The target is 4a-hydroxytetrahydrobiopterin dehydratase from Planctomycetota.

Target sequence: MTERKRCKPCEGGVPKLTPAEAVEQGKETPLWEIDDESLAITRTFKCNRFTDAVELINKIAEIAEDQGHHPDLHLTGYRNLKVLLTTHAISGLSENDFIVAGDIDRVCGS

Starting binder, a 63-residue minibinder: MSEEEKELLEKLRKMLRYAEKITVTITESDEEEEFDEDDVEELLDIILRLPENGDFELTIYMG

A model of the two together, with the target as the first chain:
């Protein structure tokens, strides 16, 4: 409750999370799906209208800029926003992915 | 321009400032177009023409 986690630079030489570690981290973000290879997590938001989806994108962008760690965003069908988090520097998941996922969940009221 | 369209334009302008680039891909076409902050009105035009049940994807690259 009292402390928000902060992303840290994740350069080469830091190992990506193992599948077991990703599952453990995912307990804090249960709405996010871990992919089959444990290299990315995703959450899809079904918004009411396109303008609501764009507003959500802008909120996510603010989180990403603040944390220095950016998701990939895919908007389909006007209102289906897929958010994908991975750490490109290590070609896999890091704690940063789960930190940003948690920040996004808190903005969305979950 | 309506008030709702003005609000959408402002939100799109903000989105284009955050993004490194935005691409629009229409599933039935091989056509892909890139947009930056100078293209906000063109992006709005395309979005207003897209069918709600149409297959398209906006990909937002933030960096």
């Amino acid at each position: 409750m009292t402390e928000r986690k902060r992303c840290k630079p994740c350069e080469g030489g830091v190992p990506k999370l193992t599948p077991a570690e990703a599952v453990e981290q995912g307990k804090e973000t249960p709405l996010w799906e871990i992919d089959d290879e444990s290299l990315a997590i995703t959450r899809t938001f079904k918004c009411n209208r396109f303008t609501d989806a764009v507003e959500l994108i802008n909120k996510i962008a603010e989180i990403a800029e603040d944390q220095g760690h950016h998701p990939d965003l895919h908007l389909t069908g006007y209102r289906n926003l897929k958010v994908l988090l991975t750490t490109h520097a290590i070609s896999g998941l890091s704690e940063n992915d789960f930190i940003v996922a948690g920040d996004i969940d808190r903005v969305c009221g979950s | 321009m309506s008030e709702e369209e003005k609000e959408l334009l402002e939100k799109l302008r903000k989105m284009l400032r955050y993004a490194e680039k935005i691409t629009v891909t229409i599933t039935e076409s091989d056509e892909e177009e890139e947009f930056d902050e100078d293209d906000v009105e063109e992006l709005l035009d395309i979005i207003l023409r897209l069918p709600e049940n149409g297959d398209f994807e906006l990909t937002i690259y933030m960096g």

Every structure and every binding outcome described here is computed by a model; none has been measured in an experiment.

## Variant 1: E57R

This change replaces a negatively charged side chain with a longer, positively charged one, and predicted binding is reduced. E57 sits in the binder's third strand. In the starting design, which is the first parent, it hydrogen-bonds to the target's H74 and lies against H74 and T76. With R57 the model no longer places the interface confidently, so there are no new contacts to read. A likely reason is the reversed charge: histidine can carry a positive charge itself, and would then repel arginine. The starting design remains the parent.

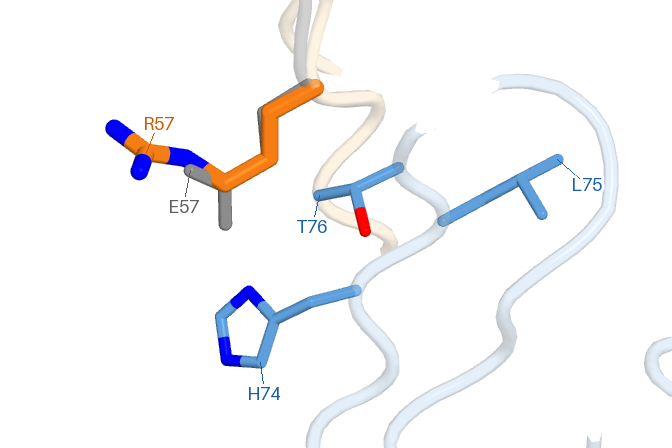
Close-up of E57R with target residues H74, L75 and T76; the old side chain is gray, the new one orange and the target blue. In every panel, a dashed line is a polar contact in that particular model; the discussion ignores those that don't recur across predictions.

## Variant 2: L12F/D38E

Here a leucine in the binder's first helix becomes phenylalanine, and a loop aspartate becomes glutamate. Predicted binding is unchanged. L12 rests on the target's V54, and F12 keeps that contact while adding I57. Position 38 has no lasting contact with the target in either form. The neighbors on the helix shift, however. The binder's L8 gives up F50 but gains V54, E55 and a hydrogen bond from its backbone to the target's N58, while K11 loses both its salt bridge with E55 and its own backbone hydrogen bond to N58. The larger aromatic ring probably forces this rearrangement, with gains and losses roughly cancelling. The parent stays as it was.

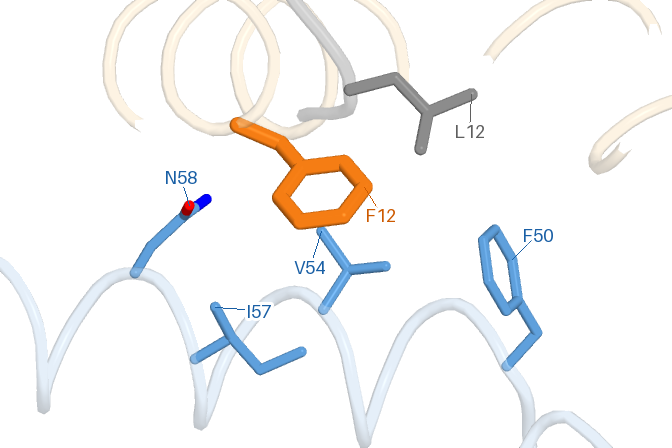
Close-up of L12F with target residues F50, V54, I57 and N58.

## Variant 3: L8V/L58V

Two leucines are shortened to valine, one in the first helix and one in the third strand, and the pair is predicted to be damaging. In the parent, L8 sits against the target's F50 and T51. L58 covers the target's L75 and also pairs with it, backbone to backbone. The model gives no trustworthy placement for either valine. Valine is smaller than leucine, so it may fill these greasy contacts less well, but with both positions changed together the loss can't be assigned to one of them. The variant is not carried forward.

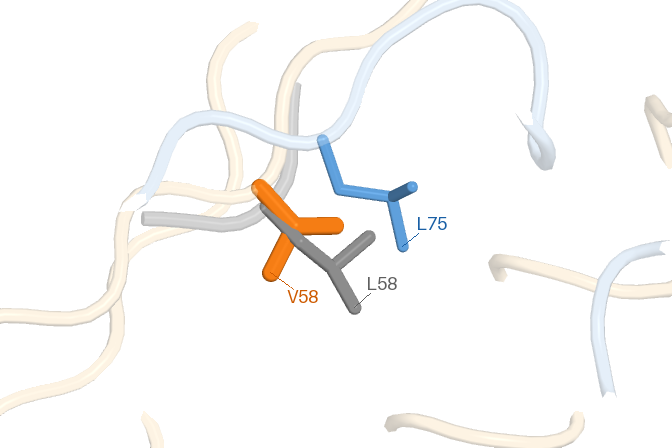
Close-up of L58V with target residue L75.

## Variant 4: E57Q

Glutamine has nearly the same size and shape as glutamate but no charge, which makes this a fairly clean test of the charge at position 57. Predicted binding is reduced. The parent's E57 hydrogen-bonds to the target's H74 and touches T76, whereas the interface around Q57 is not confidently modelled. Glutamine can still hydrogen-bond, so the result suggests that the negative charge itself matters beside H74. That reading also fits the poor outcome with arginine. The parent is retained.

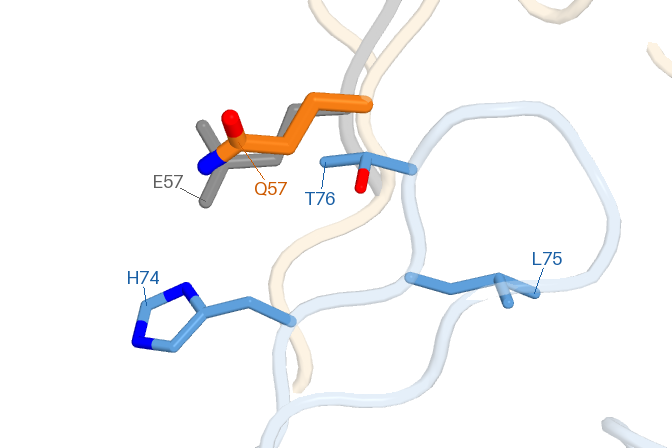
Close-up of E57Q with target residues H74, L75 and T76.

## Variant 5: E57Q/I60F

The same glutamine is now joined by a phenylalanine in place of I60, farther along the third strand, and predicted binding falls by a large margin. In the parent, I60 pairs with the target's L73 through the backbone and lays its side chain on the same residue. Neither new side chain has a reliable modelled position. Because E57Q alone costs less than this pair, I60F appears to add harm of its own, at least alongside Q57. A bulky ring may simply be too large for the space over L73. The parent does not change.

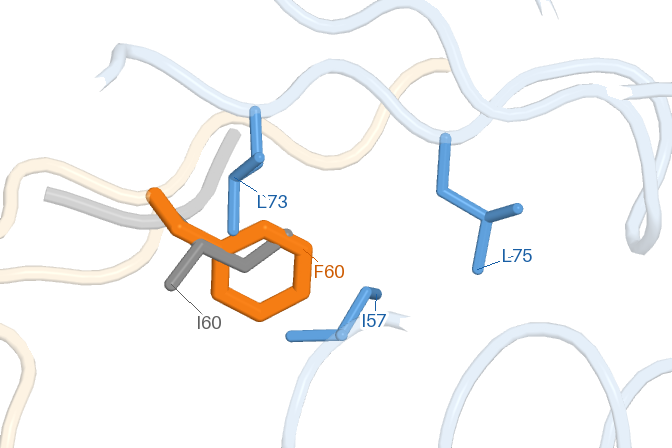
Close-up of I60F with target residues I57, L73 and L75.

## Variant 6: L8F

Enlarging L8 to phenylalanine is predicted to be damaging. The parent's leucine, near the start of the first helix, nestles against the target's F50 and T51, and the model does not settle on a dependable arrangement once the ring is there. Since this is a single change, the loss belongs to position 8. The aromatic side chain is probably too big for this spot, even though one of its neighbors is itself aromatic. The starting design is still the parent.

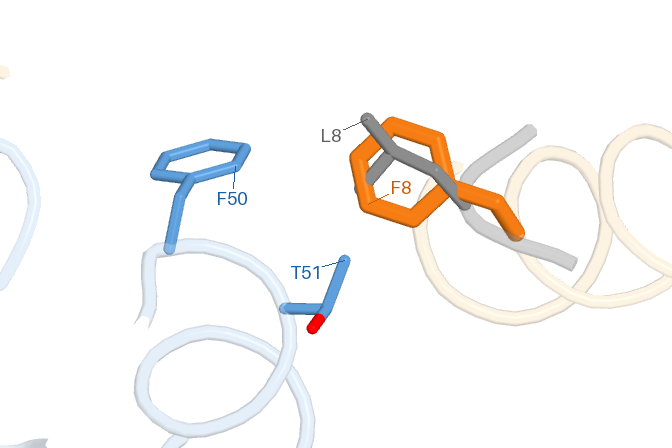
Close-up of L8F with target residues F50 and T51.

## Variant 7: L12M/G54K

L12 in the first helix becomes methionine, and G54, in the loop before the third strand, becomes lysine. Predicted binding is improved, and this variant becomes the new parent. L12 touches only the target's V54; M12 keeps V54 and reaches F50 as well, plausibly because methionine is longer and more flexible. G54 has only a slight contact with the target's G77, and K54 has none that lasts. Next to it, the side chain of the binder's D55 gains a hydrogen bond to the backbone of G77. The two changes came together, so the gain can't be divided between them.

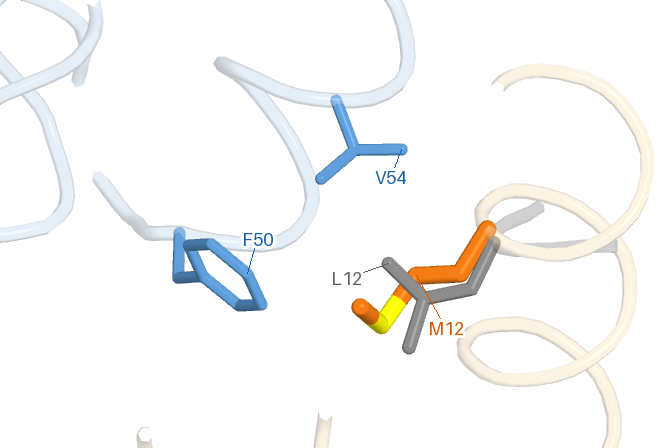
Close-up of L12M with target residues F50 and V54.

## Variant 8: K11Q

Replacing K11 with glutamine removes a positive charge from the first helix, and the change is predicted to be tolerated, with no real difference from the parent. K11 forms a salt bridge with the target's E55, and its backbone hydrogen-bonds to N58. Q11 loses the salt bridge but keeps the backbone bond and adds a side-chain hydrogen bond to N58. Elsewhere, the binder's F56 picks up contact with the target's L75. These gains may make up for the lost charge pair, which suggests that the salt bridge is worth little here. The L12M/G54K design remains the parent.

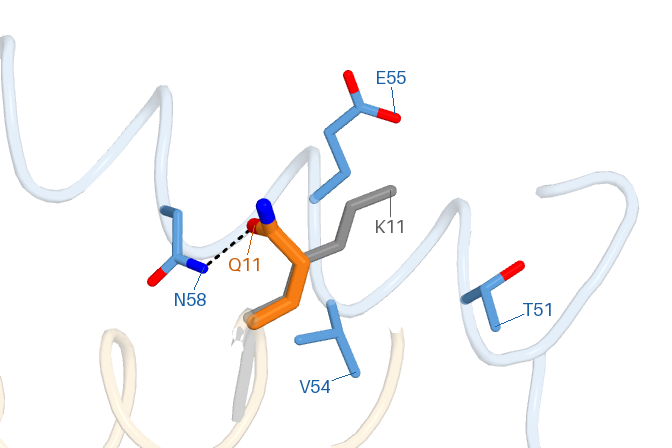
Close-up of K11Q with target residues T51, V54, E55 and N58.

## Variant 9: L58F/M62I

This variant puts phenylalanine in the third strand and isoleucine near the end of the chain, and predicted binding drops sharply. The parent's L58 pairs with the target's L75 and covers it, while M62 spans A61, H70 and L73. Neither replacement is placed with confidence. Both stay hydrophobic, so polarity is not the problem; size and shape are the more likely cause, though the pair doesn't show which position is at fault. The parent is kept.

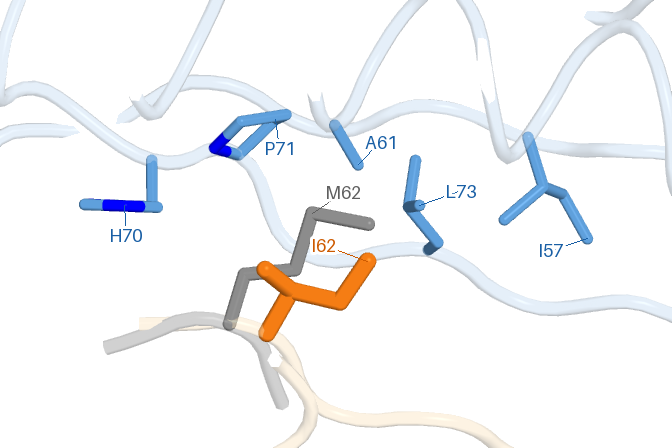
Close-up of M62I with target residues I57, A61, H70, P71 and L73.

## Variant 10: K11L/M62L

Two leucines go in, one replacing the helix lysine and the other the methionine near the chain's end. Predicted binding is improved, and the variant becomes the parent. L11 gives up the salt bridge with the target's E55 but still lies against that residue, and its backbone keeps the hydrogen bond to N58. L62 holds on to A61, H70 and L73 and adds P71. The extra hydrophobic contact at position 62 is a plausible source of the gain, but the two changes were not tested separately.

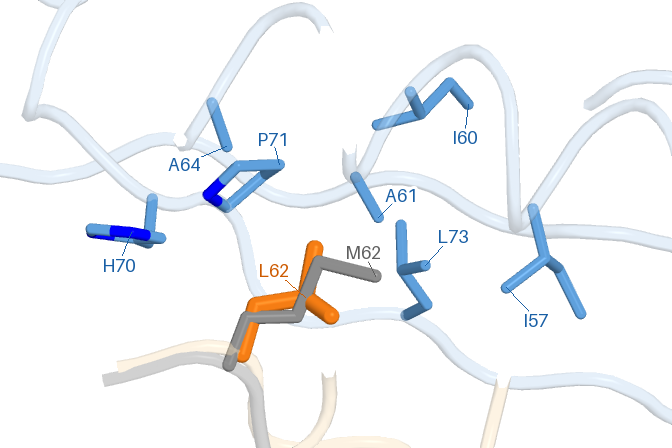
Close-up of M62L with target residues I57, I60, A61, A64, H70, P71 and L73.

## Variant 11: L58I/L62I

Both leucines become isoleucine, which has the same number of atoms but branches closer to the backbone. The pair is predicted to be strongly damaging. In the parent, L58 pairs with and covers the target's L75, and L62 sits over A61, H70, P71 and L73. With the isoleucines, the model has no dependable interface to show. Since size and greasiness barely change, the shape of the side chain is the likely issue, at one position or both. The K11L/M62L design stays the parent.

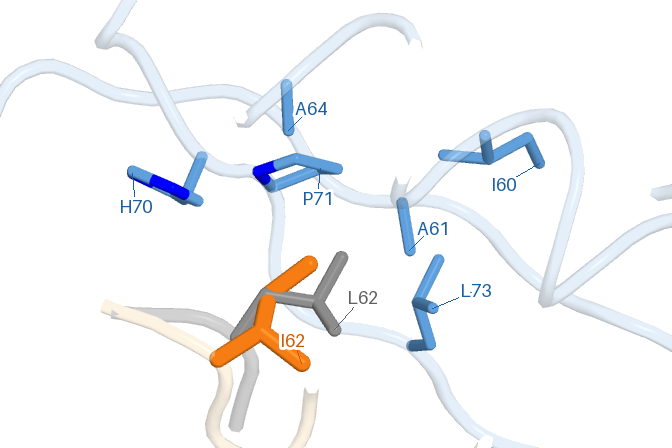
Close-up of L62I with target residues I60, A61, A64, H70, P71 and L73.

## Variant 12: Y61F

Removing the hydroxyl group from Y61, in the third strand, leaves predicted binding unchanged. The parent's tyrosine makes no lasting contact with the target, and F61 manages only a faint one with D72. With so little at stake at the interface, losing one polar group would be expected to matter little. The variant is not carried forward.

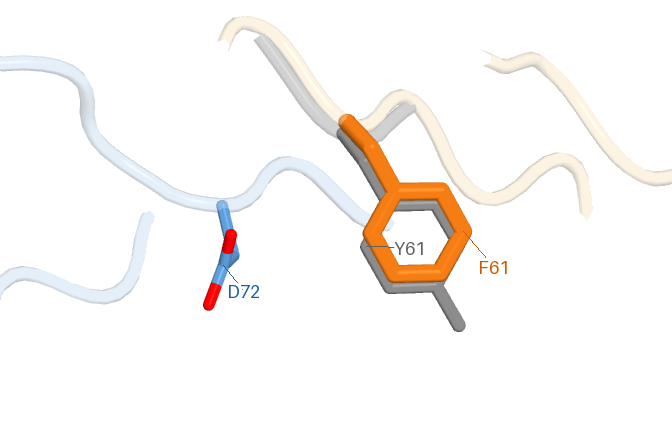
Close-up of Y61F with target residue D72.

## Variant 13: L50F/L62Q

A loop leucine becomes phenylalanine, and the leucine near the chain's end becomes glutamine. Predicted binding is reduced by a wide margin. L50 has only a slight contact with the target's Y78 in the parent, whereas L62 covers A61, H70, P71 and L73. Neither new residue is confidently positioned. Polar glutamine is probably a poor match for the largely hydrophobic surface under position 62, but L50F may contribute too. The parent stands.

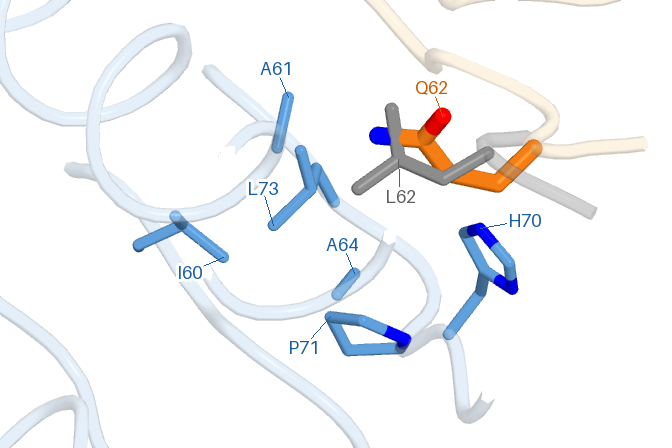
Close-up of L62Q with target residues I60, A61, A64, H70, P71 and L73.

## Variant 14: E37A

This change trims a charged loop residue to alanine, and predicted binding is greatly improved, so the variant becomes the parent. Position 37 has no lasting contact with the target before or after. The only listed difference is a loss: the side chain of the binder's D55 no longer hydrogen-bonds to the backbone of the target's G77. The contacts therefore don't explain the gain.

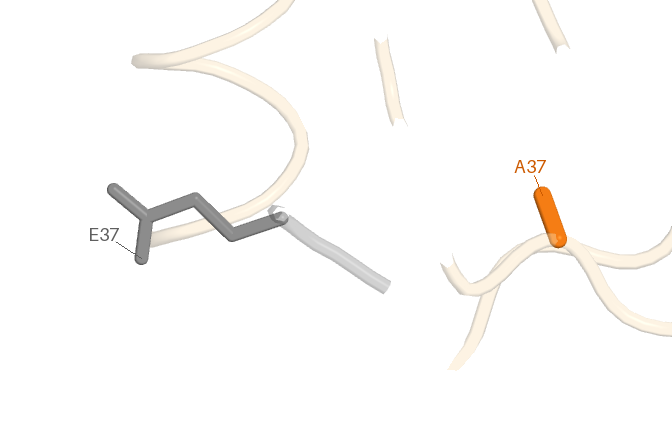
Close-up of E37A, with the old binder laid onto the new pose and no target residue close enough to be drawn.

## Variant 15: L43M

Swapping L43 for methionine, in the binder's second helix, is predicted to be highly damaging. Neither side chain has a lasting contact with the target. The one recorded change is at a distance, where the binder's M15 loses its contact with the target's V54. That seems too small to account for such a large drop, so the cause remains open. The E37A design is still the parent.

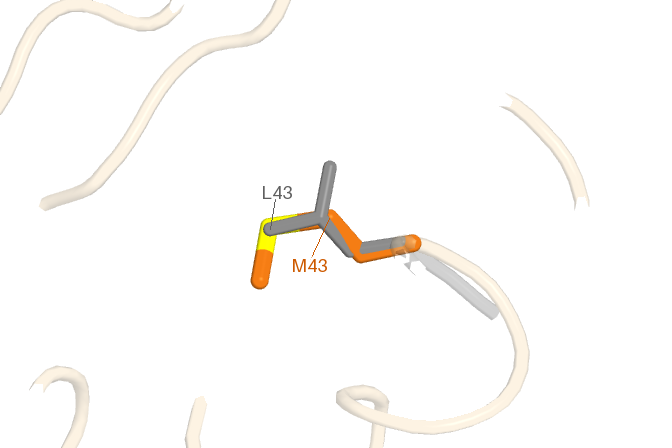
Close-up of L43M, with no target residue close enough to be drawn.

## Variant 16: M15I

Isoleucine replaces methionine in the middle of the first helix, and predicted binding is reduced. M15 touches the target's V54 and I57, and its backbone hydrogen-bonds to N58. I15 keeps I57 and the backbone bond but loses V54, probably because its side chain is shorter. Around it, the binder's M12 loses F50 and I47 loses Y78, while L8 gains V54 and both L44 and L48 gain F50. These new contacts evidently don't compensate in the prediction. The parent is unchanged.

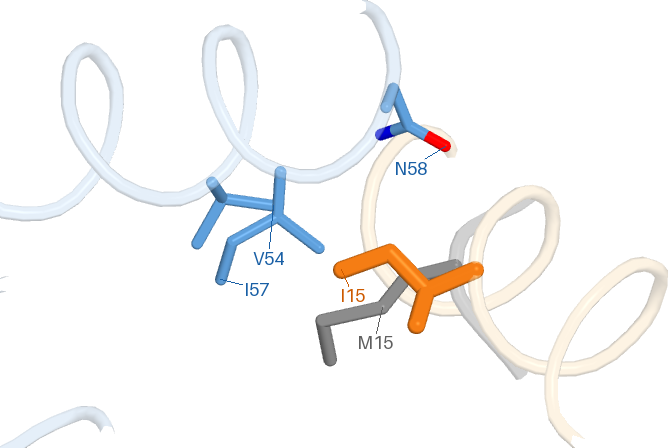
Close-up of M15I with target residues V54, I57 and N58.

## The final design

The best design is the E37A variant, which carries L12M, G54K, K11L, M62L and E37A together. Its predicted binding is far better than that of the starting design, and its interface is modelled with confidence.

Final sequence: MSEEEKELLELMRKMLRYAEKITVTITESDEEEEFDADDVEELLDIILRLPENKDFELTIYLG

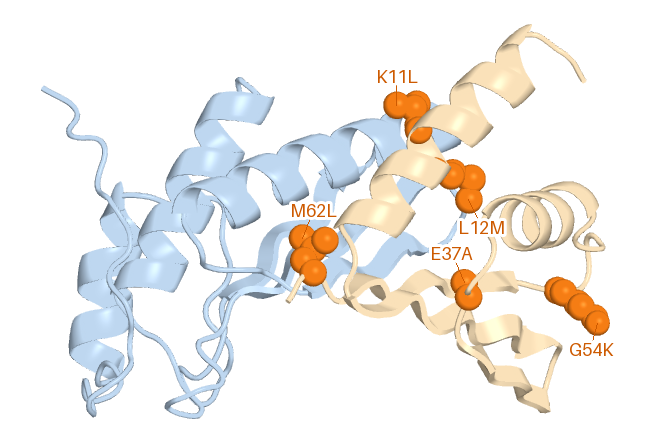
The whole final complex, with the target in pale blue, the binder in pale orange and the side chains that differ from the start as orange spheres.

## What this target wants from a binder

The predictions favor a binder that lays one helix along the target's helical surface and pairs one strand with the target's strand at L73 to T76.

On the helix, positions 8, 12 and 15 meet F50, T51, V54 and I57 and call for hydrophobic side chains of the right size. Leucine is favored at 8, where phenylalanine alone is worse and valine fares poorly as part of a pair. Position 12 is more forgiving: phenylalanine is tolerated in a pair, and methionine belongs to an improved one. At 15, methionine is preferred to isoleucine. Position 11 doesn't need its charge, since glutamine is tolerated and leucine is part of an improved pair. K14, which forms a salt bridge with E62, and Y18, which sits against A61, E62 and E65, were never varied, so their importance is untested.

On the strand, the predictions favor glutamate at 57, next to H74; both arginine and glutamine are worse. Leucine looks best at 58, over L75, though valine, phenylalanine and isoleucine were each tried there only alongside another change. Isoleucine suits 60, over L73, and phenylalanine appears harmful. At 62, leucine fits the patch formed by A61, H70, P71 and L73, while isoleucine and glutamine appear only in pairs that do badly.

The predictions therefore advise against altering the charge at 57, forcing rings into positions 8 or 60, or putting a polar group at 62. They also warn against judging a position by its contacts alone: E37A helps greatly and L43M hurts greatly, yet neither residue has a lasting contact with the target.